Fitting a nanobody to a Streptomyces ester cyclase

An arginine stands out from a helix of the target, an ester cyclase from Streptomyces, and the starting nanobody's framework gathers around it. The binder's CDR loops reach across the neighbouring hydrophobic surface and strand edges. All structures and binding outcomes here are computed, not measured.

Target sequence: MEGLRVVRVLKDAFPDLKINVQDMFSVGDKVTVLVHFQGTHQGAFQQFEATGRQVSYRSIEVYRIEGDKIAEEWVAPDMLSLMQQISTGH

Starting nanobody: QVQLVETGGGSVQAGDSLTLSCAASERISNIFLMGWYRQVPGKEREPVAALYIGINATNYADSVEGRFTISRDNAKNTMYLRMSSLKPEDTAVYYCAAFVRRRGGNLDFYWGQGTQVTVSS

Predicted starting complex, target first:
């Protein structure tokens, strides 16, 4: 459920959030998804009030499948890139 | 523009069962993921159950696993949440959500309007 919680948080801060599945593949009992997120920083996010900046970053998400259920989920967003784009660092 | 219409909410007693429905205006074949969030007053919406349609897999929050079952009817473009062994802590507004596939791997995200579930002890 972590990925779905993250999308809710992002939608609050970036109401125009765009989500792109750039790649998706299965090997053994795992499904890997490369996701690209884009949006305009229009709500509070962590320590930052809305800045109006456009952001673009990627996340790697891996799901381990047991039967018809997701048993584990690993979410690895490029948070350094996101925070650099929101902050005043050029 | 995709619309999601939730039905089936109501008031029940602890231990009862209830089934929520979410009818989508989009064909199921165009949906990457459908799921349910819930919101208790004063808290953030939290994910409850999800159906990853493209990989035919389900996911549940720990608090509902074993009691809730997500399913779909492709002919009716409808997702269901069968809730059994309901507890007072399951009291919330339940929101249907969908990630709809577009060209080039894009996903559009939609919320339903919510349906109230109240569980009395």
């Amino acid at each position: 459920m972590e990925g779905l919680r993250v999308v809710r948080v992002l939608k609050d801060a970036f109401p125009d959030l765009k989500i792109n599945v750039q790649d998706m593949f299965s090997v053994g009992d795992k499904v890997t998804v490369l996701v690209h997120f884009q949006g305009t920083h229009q709500g509070a996010f962590q320590q930052f009030e809305a800045t109006g900046r456009q952001v673009s970053y990627r996340s790697i998400e891996v799901y381990r499948i047991e039967g018809d259920k997701i048993a584990e989920e690993w979410v690895a967003p490029d948070m350094l890139s996101l925070m650099q784009q929101i902050s005043t660092g050029h | 523009q995709v619309q999601l219409v939730e039905t089936g909410g109501g008031s029940v007693q602890a231990g009862d069962s209830l089934t929520l429905s979410c009818a989508a205006s989009e064909r199921i074949s165009n949906i990457f993921l459908m799921g349910w969030y819930r919101q208790v007053p004063g808290k953030e919406r939290e994910p409850v159950a999800a159906l990853y349609i493209g990989i035919n897999a389900t996911n549940y929050a720990d608090s509902v696993e074993g009691r809730f079952t997500i399913s779909r009817d492709n002919a009716k473009n409808t997702m269901y949440l069968r809730m059994s062994s309901l507890k007072p802590e399951d009291t919330a507004v339940y929101y249907c959500a969908a990630f709809v596939r577009r060209r080039g791997g894009n996903l559009d995200f939609y919320w339903g309007q919510g349906t109230q579930v109240t569980v009395s002890s």

Numbering runs sequentially along each chain, without an antibody scheme. Every replacement is made in the binder, on the current lead, meaning the best design so far.

Round 1. What happens on changing phenylalanine 32 to isoleucine in CDR1 and tyrosine 52 to leucine in CDR2? Prediction: the variant binds much more weakly. Phe32 rests on the target's Met24, and Tyr52 on its Tyr63 and Ile70, but the variant has no reliable pose. Smaller side chains may leave these surfaces uncovered, though neither replacement can be blamed alone.

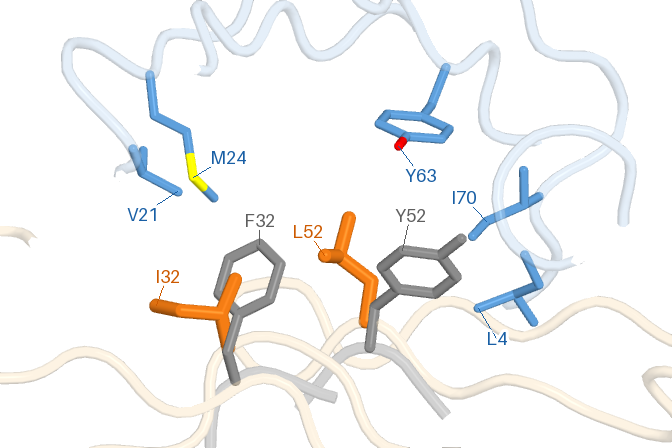
Phenylalanine 32 to isoleucine and tyrosine 52 to leucine near target Met24, Tyr63 and Ile70, with old side chains gray, new ones orange and target residues blue. The close-ups each come from a single predicted structure, whose polar contacts are dashed; the text counts only contacts that most of the models share.

Round 2. How does phenylalanine 109 to arginine, in CDR3, fare? Prediction: computed binding drops sharply. The ring lies against the target's Lys11, and with arginine no dependable pose emerges. A positive charge near that lysine may be unwelcome in this setting.

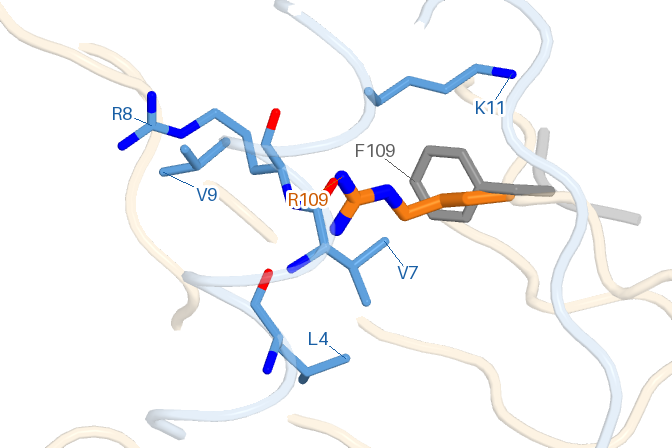
Phenylalanine 109 to arginine, overlaid on the earlier pose, near target Arg8 and Lys11.

Round 3. What does phenylalanine 32 to tryptophan do? Prediction: the variant binds more tightly and becomes the current lead. Trp32 keeps the contact with target Met24 and also reaches Val21, so the broader ring probably covers this hydrophobic patch better. Elsewhere, the binder's Asp108 gains a salt bridge to target Lys18, while its Gly104 and Gly105 lose backbone hydrogen bonds to target Asn20 and Val21.

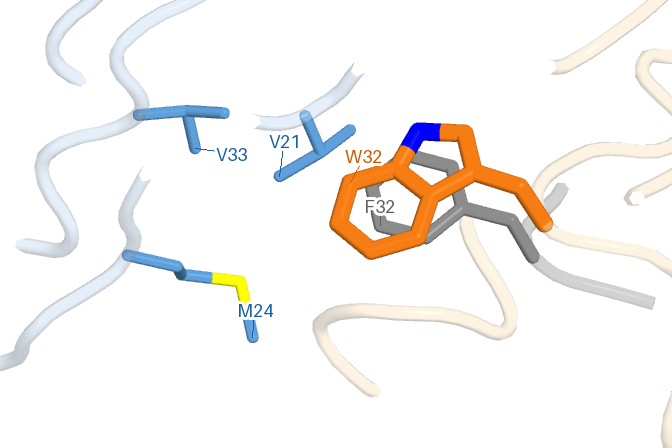
Phenylalanine 32 to tryptophan beside target Val21, Met24 and Val33.

Round 4. With Trp32 in place, what comes of phenylalanine 109 to arginine? Prediction: binding is again far weaker. Here Phe109 touches target Val7 and Lys11 and makes a backbone hydrogen bond to the lysine. The variant cannot be placed with confidence, so Trp32 is not enough to accommodate this arginine.

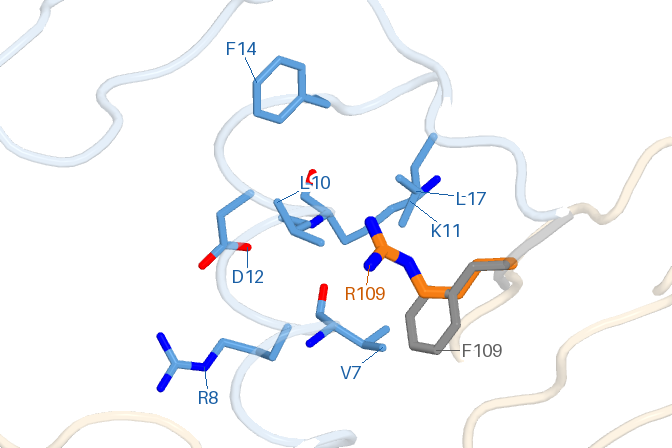
Phenylalanine 109 to arginine, overlaid on the earlier pose, near target Val7, Lys11 and Asp12.

Round 5. What about tryptophan 32 to leucine with aspartate 108 to threonine, in CDR3? Prediction: computed binding goes down steeply. The pair removes both the ring on target Val21 and Met24 and the charge that pairs with its Lys18. Either loss could explain why no settled pose is found.

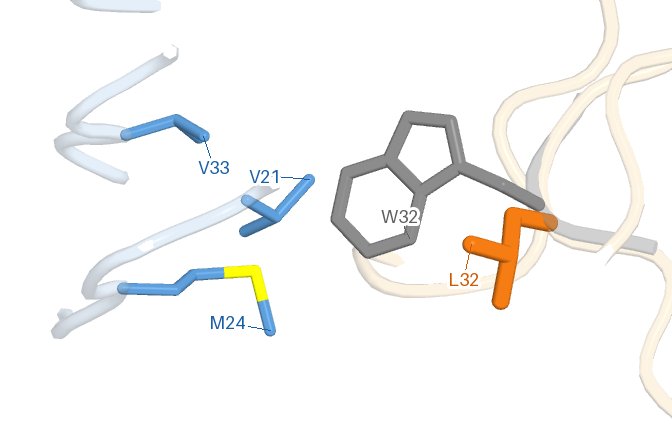
Tryptophan 32 to leucine, overlaid on the earlier pose, near target Val21 and Met24.

Round 6. Does asparagine 106 to aspartate, in CDR3, matter? Prediction: the variant binds more weakly. Both side chains hydrogen-bond to target Asn20, but the binder's Phe109 loses its backbone bond to target Lys11. The added charge may shift the loop, although the local contacts offer no explanation.

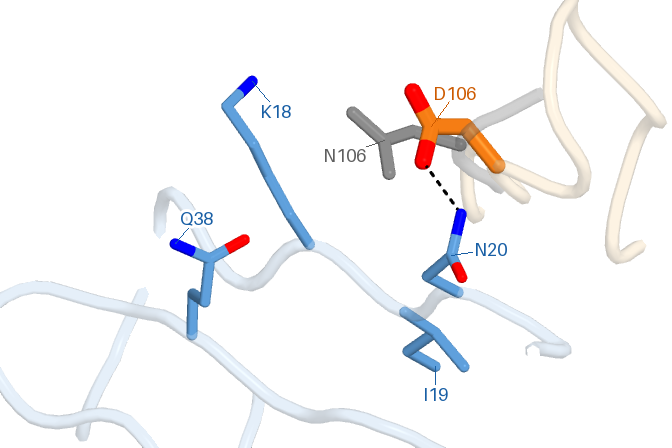
Asparagine 106 to aspartate beside target Lys18, Ile19 and Asn20.

Round 7. What follows from isoleucine 55 to threonine, in CDR2? Prediction: a large fall in computed binding. Ile55 nestles against target Val31 and Tyr63, whereas the threonine variant has no trustworthy pose. A shorter, polar side chain probably suits this greasy spot poorly.

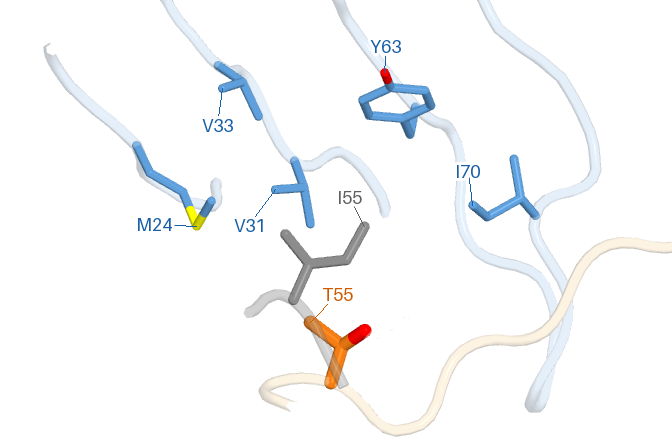
Isoleucine 55 to threonine near target Val31, Tyr63 and Ile70.

Round 8. What is the effect of phenylalanine 99 to tyrosine, in CDR3? Prediction: the design binds much more weakly. Either ring contacts target Val7 and Ile19. However, the binder's Glu46 loses a salt bridge to target Arg8, and its Phe109 loses its hold on target Val7 and its backbone bond to Lys11. Making room for the hydroxyl may disturb these neighbours.

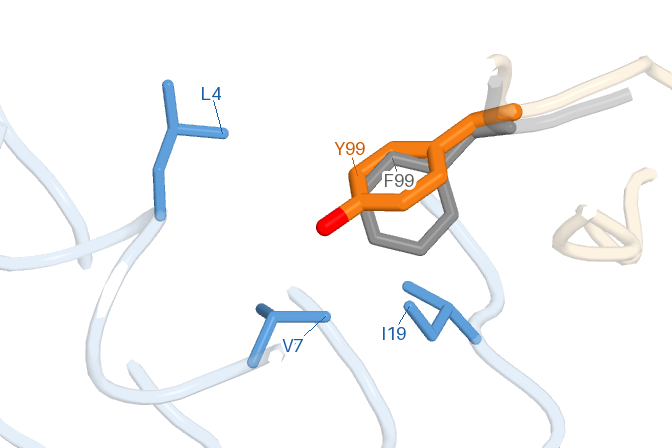
Phenylalanine 99 to tyrosine beside target Leu4, Val7 and Ile19.

Round 9. How does arginine 101 to isoleucine, in CDR3, combine with phenylalanine 109 to arginine? Prediction: computed binding goes up, and both replacements join the current lead. Arg101 has no lasting target contact, but Ile101 leans on target Ile19. Arg109 still lies along target Lys11 and forms a salt bridge with Asp12, though the binder's Glu46 loses its bridges to target Arg5 and Arg8.

Since Arg109 alone scores poorly on the same lead, its effect depends on position 101. Perhaps isoleucine anchors the loop, or removing one positive charge makes room for another. Ile101 is never tested alone.

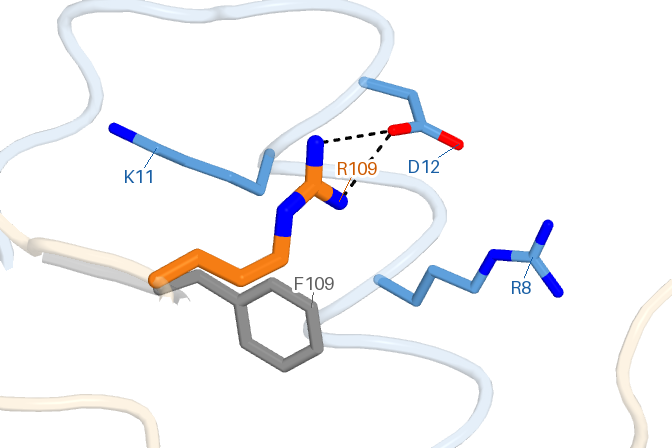
Phenylalanine 109 to arginine, with the old binder overlaid on the new pose, near target Arg8, Lys11 and Asp12.

Round 10. What does glycine 105 to asparagine, in CDR3, bring? Prediction: binding is about the same, and the current lead keeps glycine. The backbone hydrogen bond to target Ile19 persists, and the new side chain touches Ile19 and Asn20 without evident benefit. The main chain seems to do the work here.

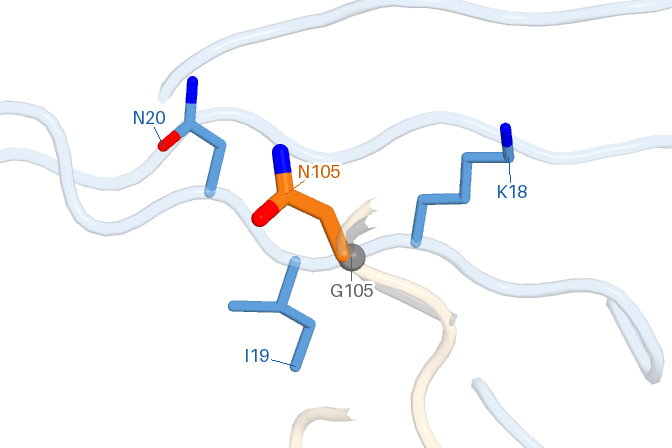
Glycine 105 to asparagine beside target Lys18, Ile19 and Asn20.

Round 11. What results from glycine 35 to arginine, in CDR1, with asparagine 106 to threonine? Prediction: the variant binds far more weakly. Gly35 only grazes target Leu4, and Asn106 now rests on target Lys18. With both replaced, the pose is uncertain. A bulky, charged side chain beside Leu4 is a plausible cause, but the threonine may contribute.

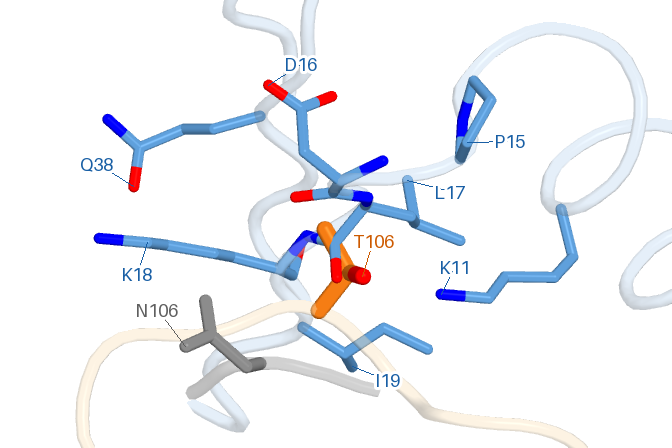
Asparagine 106 to threonine, overlaid on the earlier pose, near target Leu17, Lys18 and Ile19.

Round 12. Within CDR2, what happens with isoleucine 55 to tyrosine and threonine 58 to asparagine? Prediction: computed binding goes down a long way. In the current lead, Ile55 sits among target Met24, Val31, Tyr63 and Ile70, while Thr58 hydrogen-bonds to the backbone of target Asp68 and Ile70. The variant docks differently. Tyr55 contacts a broad patch including target Leu4, Val7, Ile19 and Val21 and hydrogen-bonds to Glu61, but Asn58 holds nothing steadily. Extensive contact at one residue apparently cannot make up for the lost arrangement.

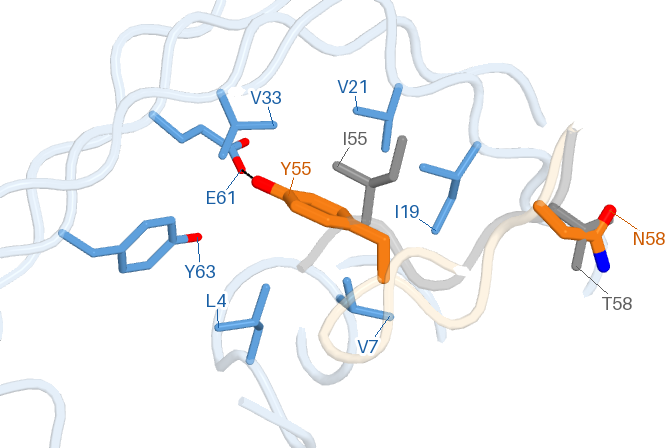
Isoleucine 55 to tyrosine and threonine 58 to asparagine, with the old binder overlaid on the new pose, near target Leu4, Val21 and Glu61.

Round 13. How about alanine 57 to serine, in CDR2, with glycine 105 to tyrosine? Prediction: binding is much weaker. Ala57 touches target Ile70 and Gly105 pairs with the backbone of target Ile19. In the variant's altered pose, Ser57 hydrogen-bonds to the target's Lys30 and the Tyr105 backbone to the target's Arg58. Either replacement could have displaced the binder.

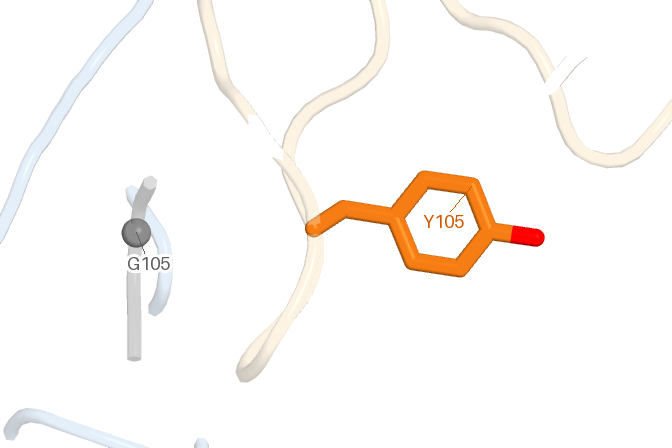
Glycine 105 to tyrosine, with the old binder overlaid on the new pose and no target residue close enough to draw.

Round 14. What does asparagine 56 to lysine, in CDR2, change? Prediction: the variant binds more tightly and takes over as the current lead. Both residues merely brush target Asp68, and the binder's Trp32 gains contact with target Val35. Attraction to the aspartate might help, but no salt bridge appears, so the contacts leave the gain largely unexplained.

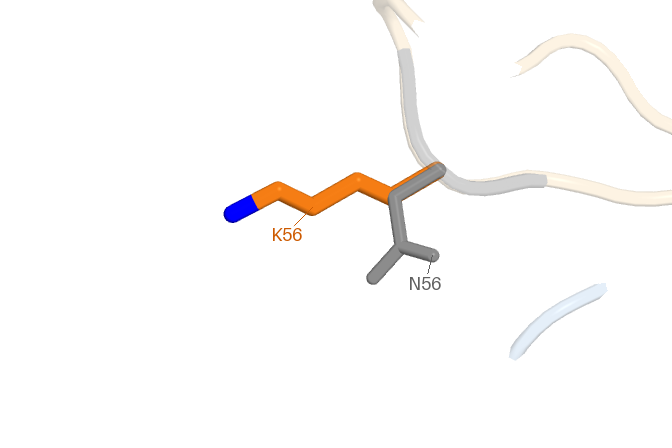
Asparagine 56 to lysine, with no target residue close enough to draw.

Round 15. What comes of phenylalanine 99 to leucine? Prediction: computed binding falls heavily. Phe99 now lies against target Leu4, Val7 and Arg8, and the leucine variant yields no convincing pose. Together with the tyrosine result, this suggests a need for a flat ring without a polar tip.

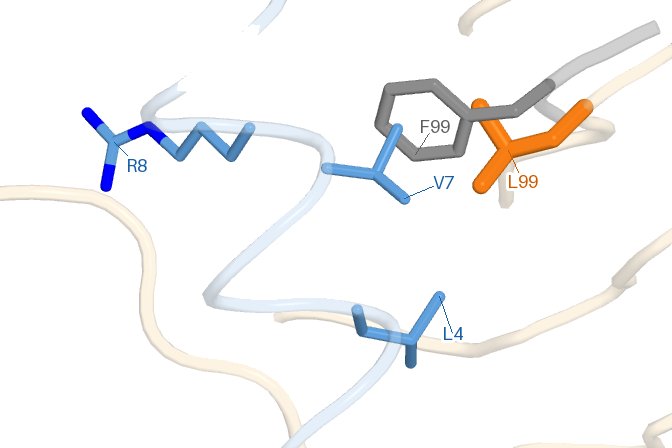
Phenylalanine 99 to leucine near target Leu4, Val7 and Arg8.

Round 16. What happens with phenylalanine 99 to arginine and glycine 105 to isoleucine? Prediction: the design binds far more weakly. The pair swaps the ring on target Leu4, Val7 and Arg8 for a positive charge, and adds a branched side chain where the backbone meets target Ile19. No reliable pose remains. The other results at position 99 make the arginine suspect, but its effect is not isolated.

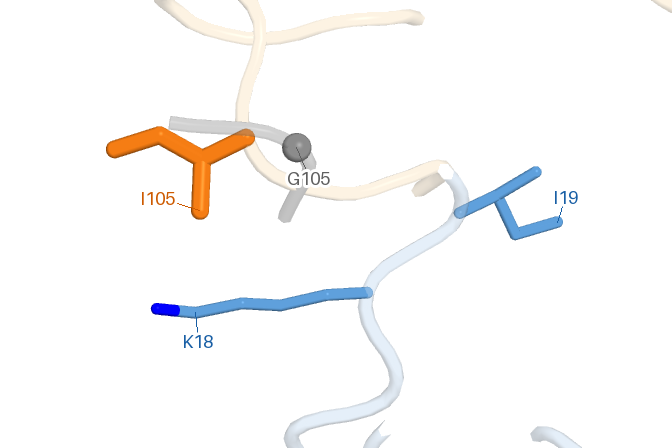
Glycine 105 to isoleucine, overlaid on the earlier pose, near target Lys18 and Ile19.

The best design is the lead from round 14, carrying Trp32, Lys56, Ile101 and Arg109. It is predicted to bind much more tightly than the starting nanobody, with a confidently modelled interface.

Final sequence: QVQLVETGGGSVQAGDSLTLSCAASERISNIWLMGWYRQVPGKEREPVAALYIGIKATNYADSVEGRFTISRDNAKNTMYLRMSSLKPEDTAVYYCAAFVIRRGGNLDRYWGQGTQVTVSS

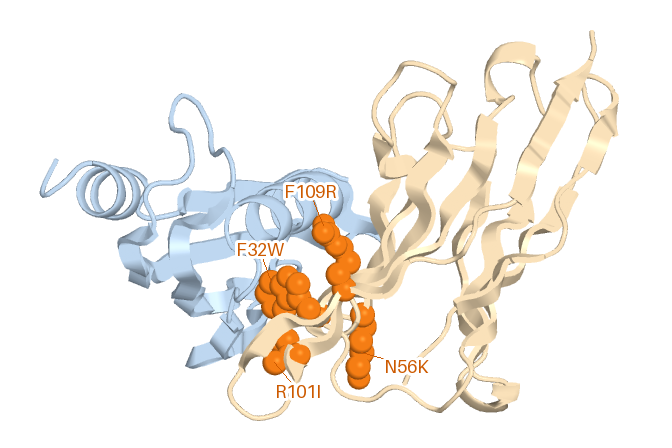
The final complex, with the target pale blue, the binder pale orange and side chains that differ from the start as orange spheres.

For this target, the predictions favor hydrophobic side chains of well-matched shape: tryptophan at binder position 32 over target Ile19, Val21 and Val35, phenylalanine at 99 against target Leu4 and Val7, and isoleucine at 55 beside target Val31 and Tyr63. They favor lysine at binder position 56, and arginine at 109, reaching target Asp12, when isoleucine occupies 101.

The best model also retains the binder's Tyr37, Glu44, Arg45 and Trp111 around target Arg8, although these go untested. It keeps binder Tyr52 on target Tyr63 and Ile70, and backbone pairing from binder Thr58, Gly105 and Leu107 to target Asp68 and Ile70, Ile19 and Leu17, respectively. On the binder, the predictions argue against threonine at 55, tyrosine or leucine at 99, aspartate at 106, and arginine at 109 while Arg101 remains. Smaller side chains at 32 and bulky ones at 35, 55 or 105 also look risky, though they are tried only alongside other replacements.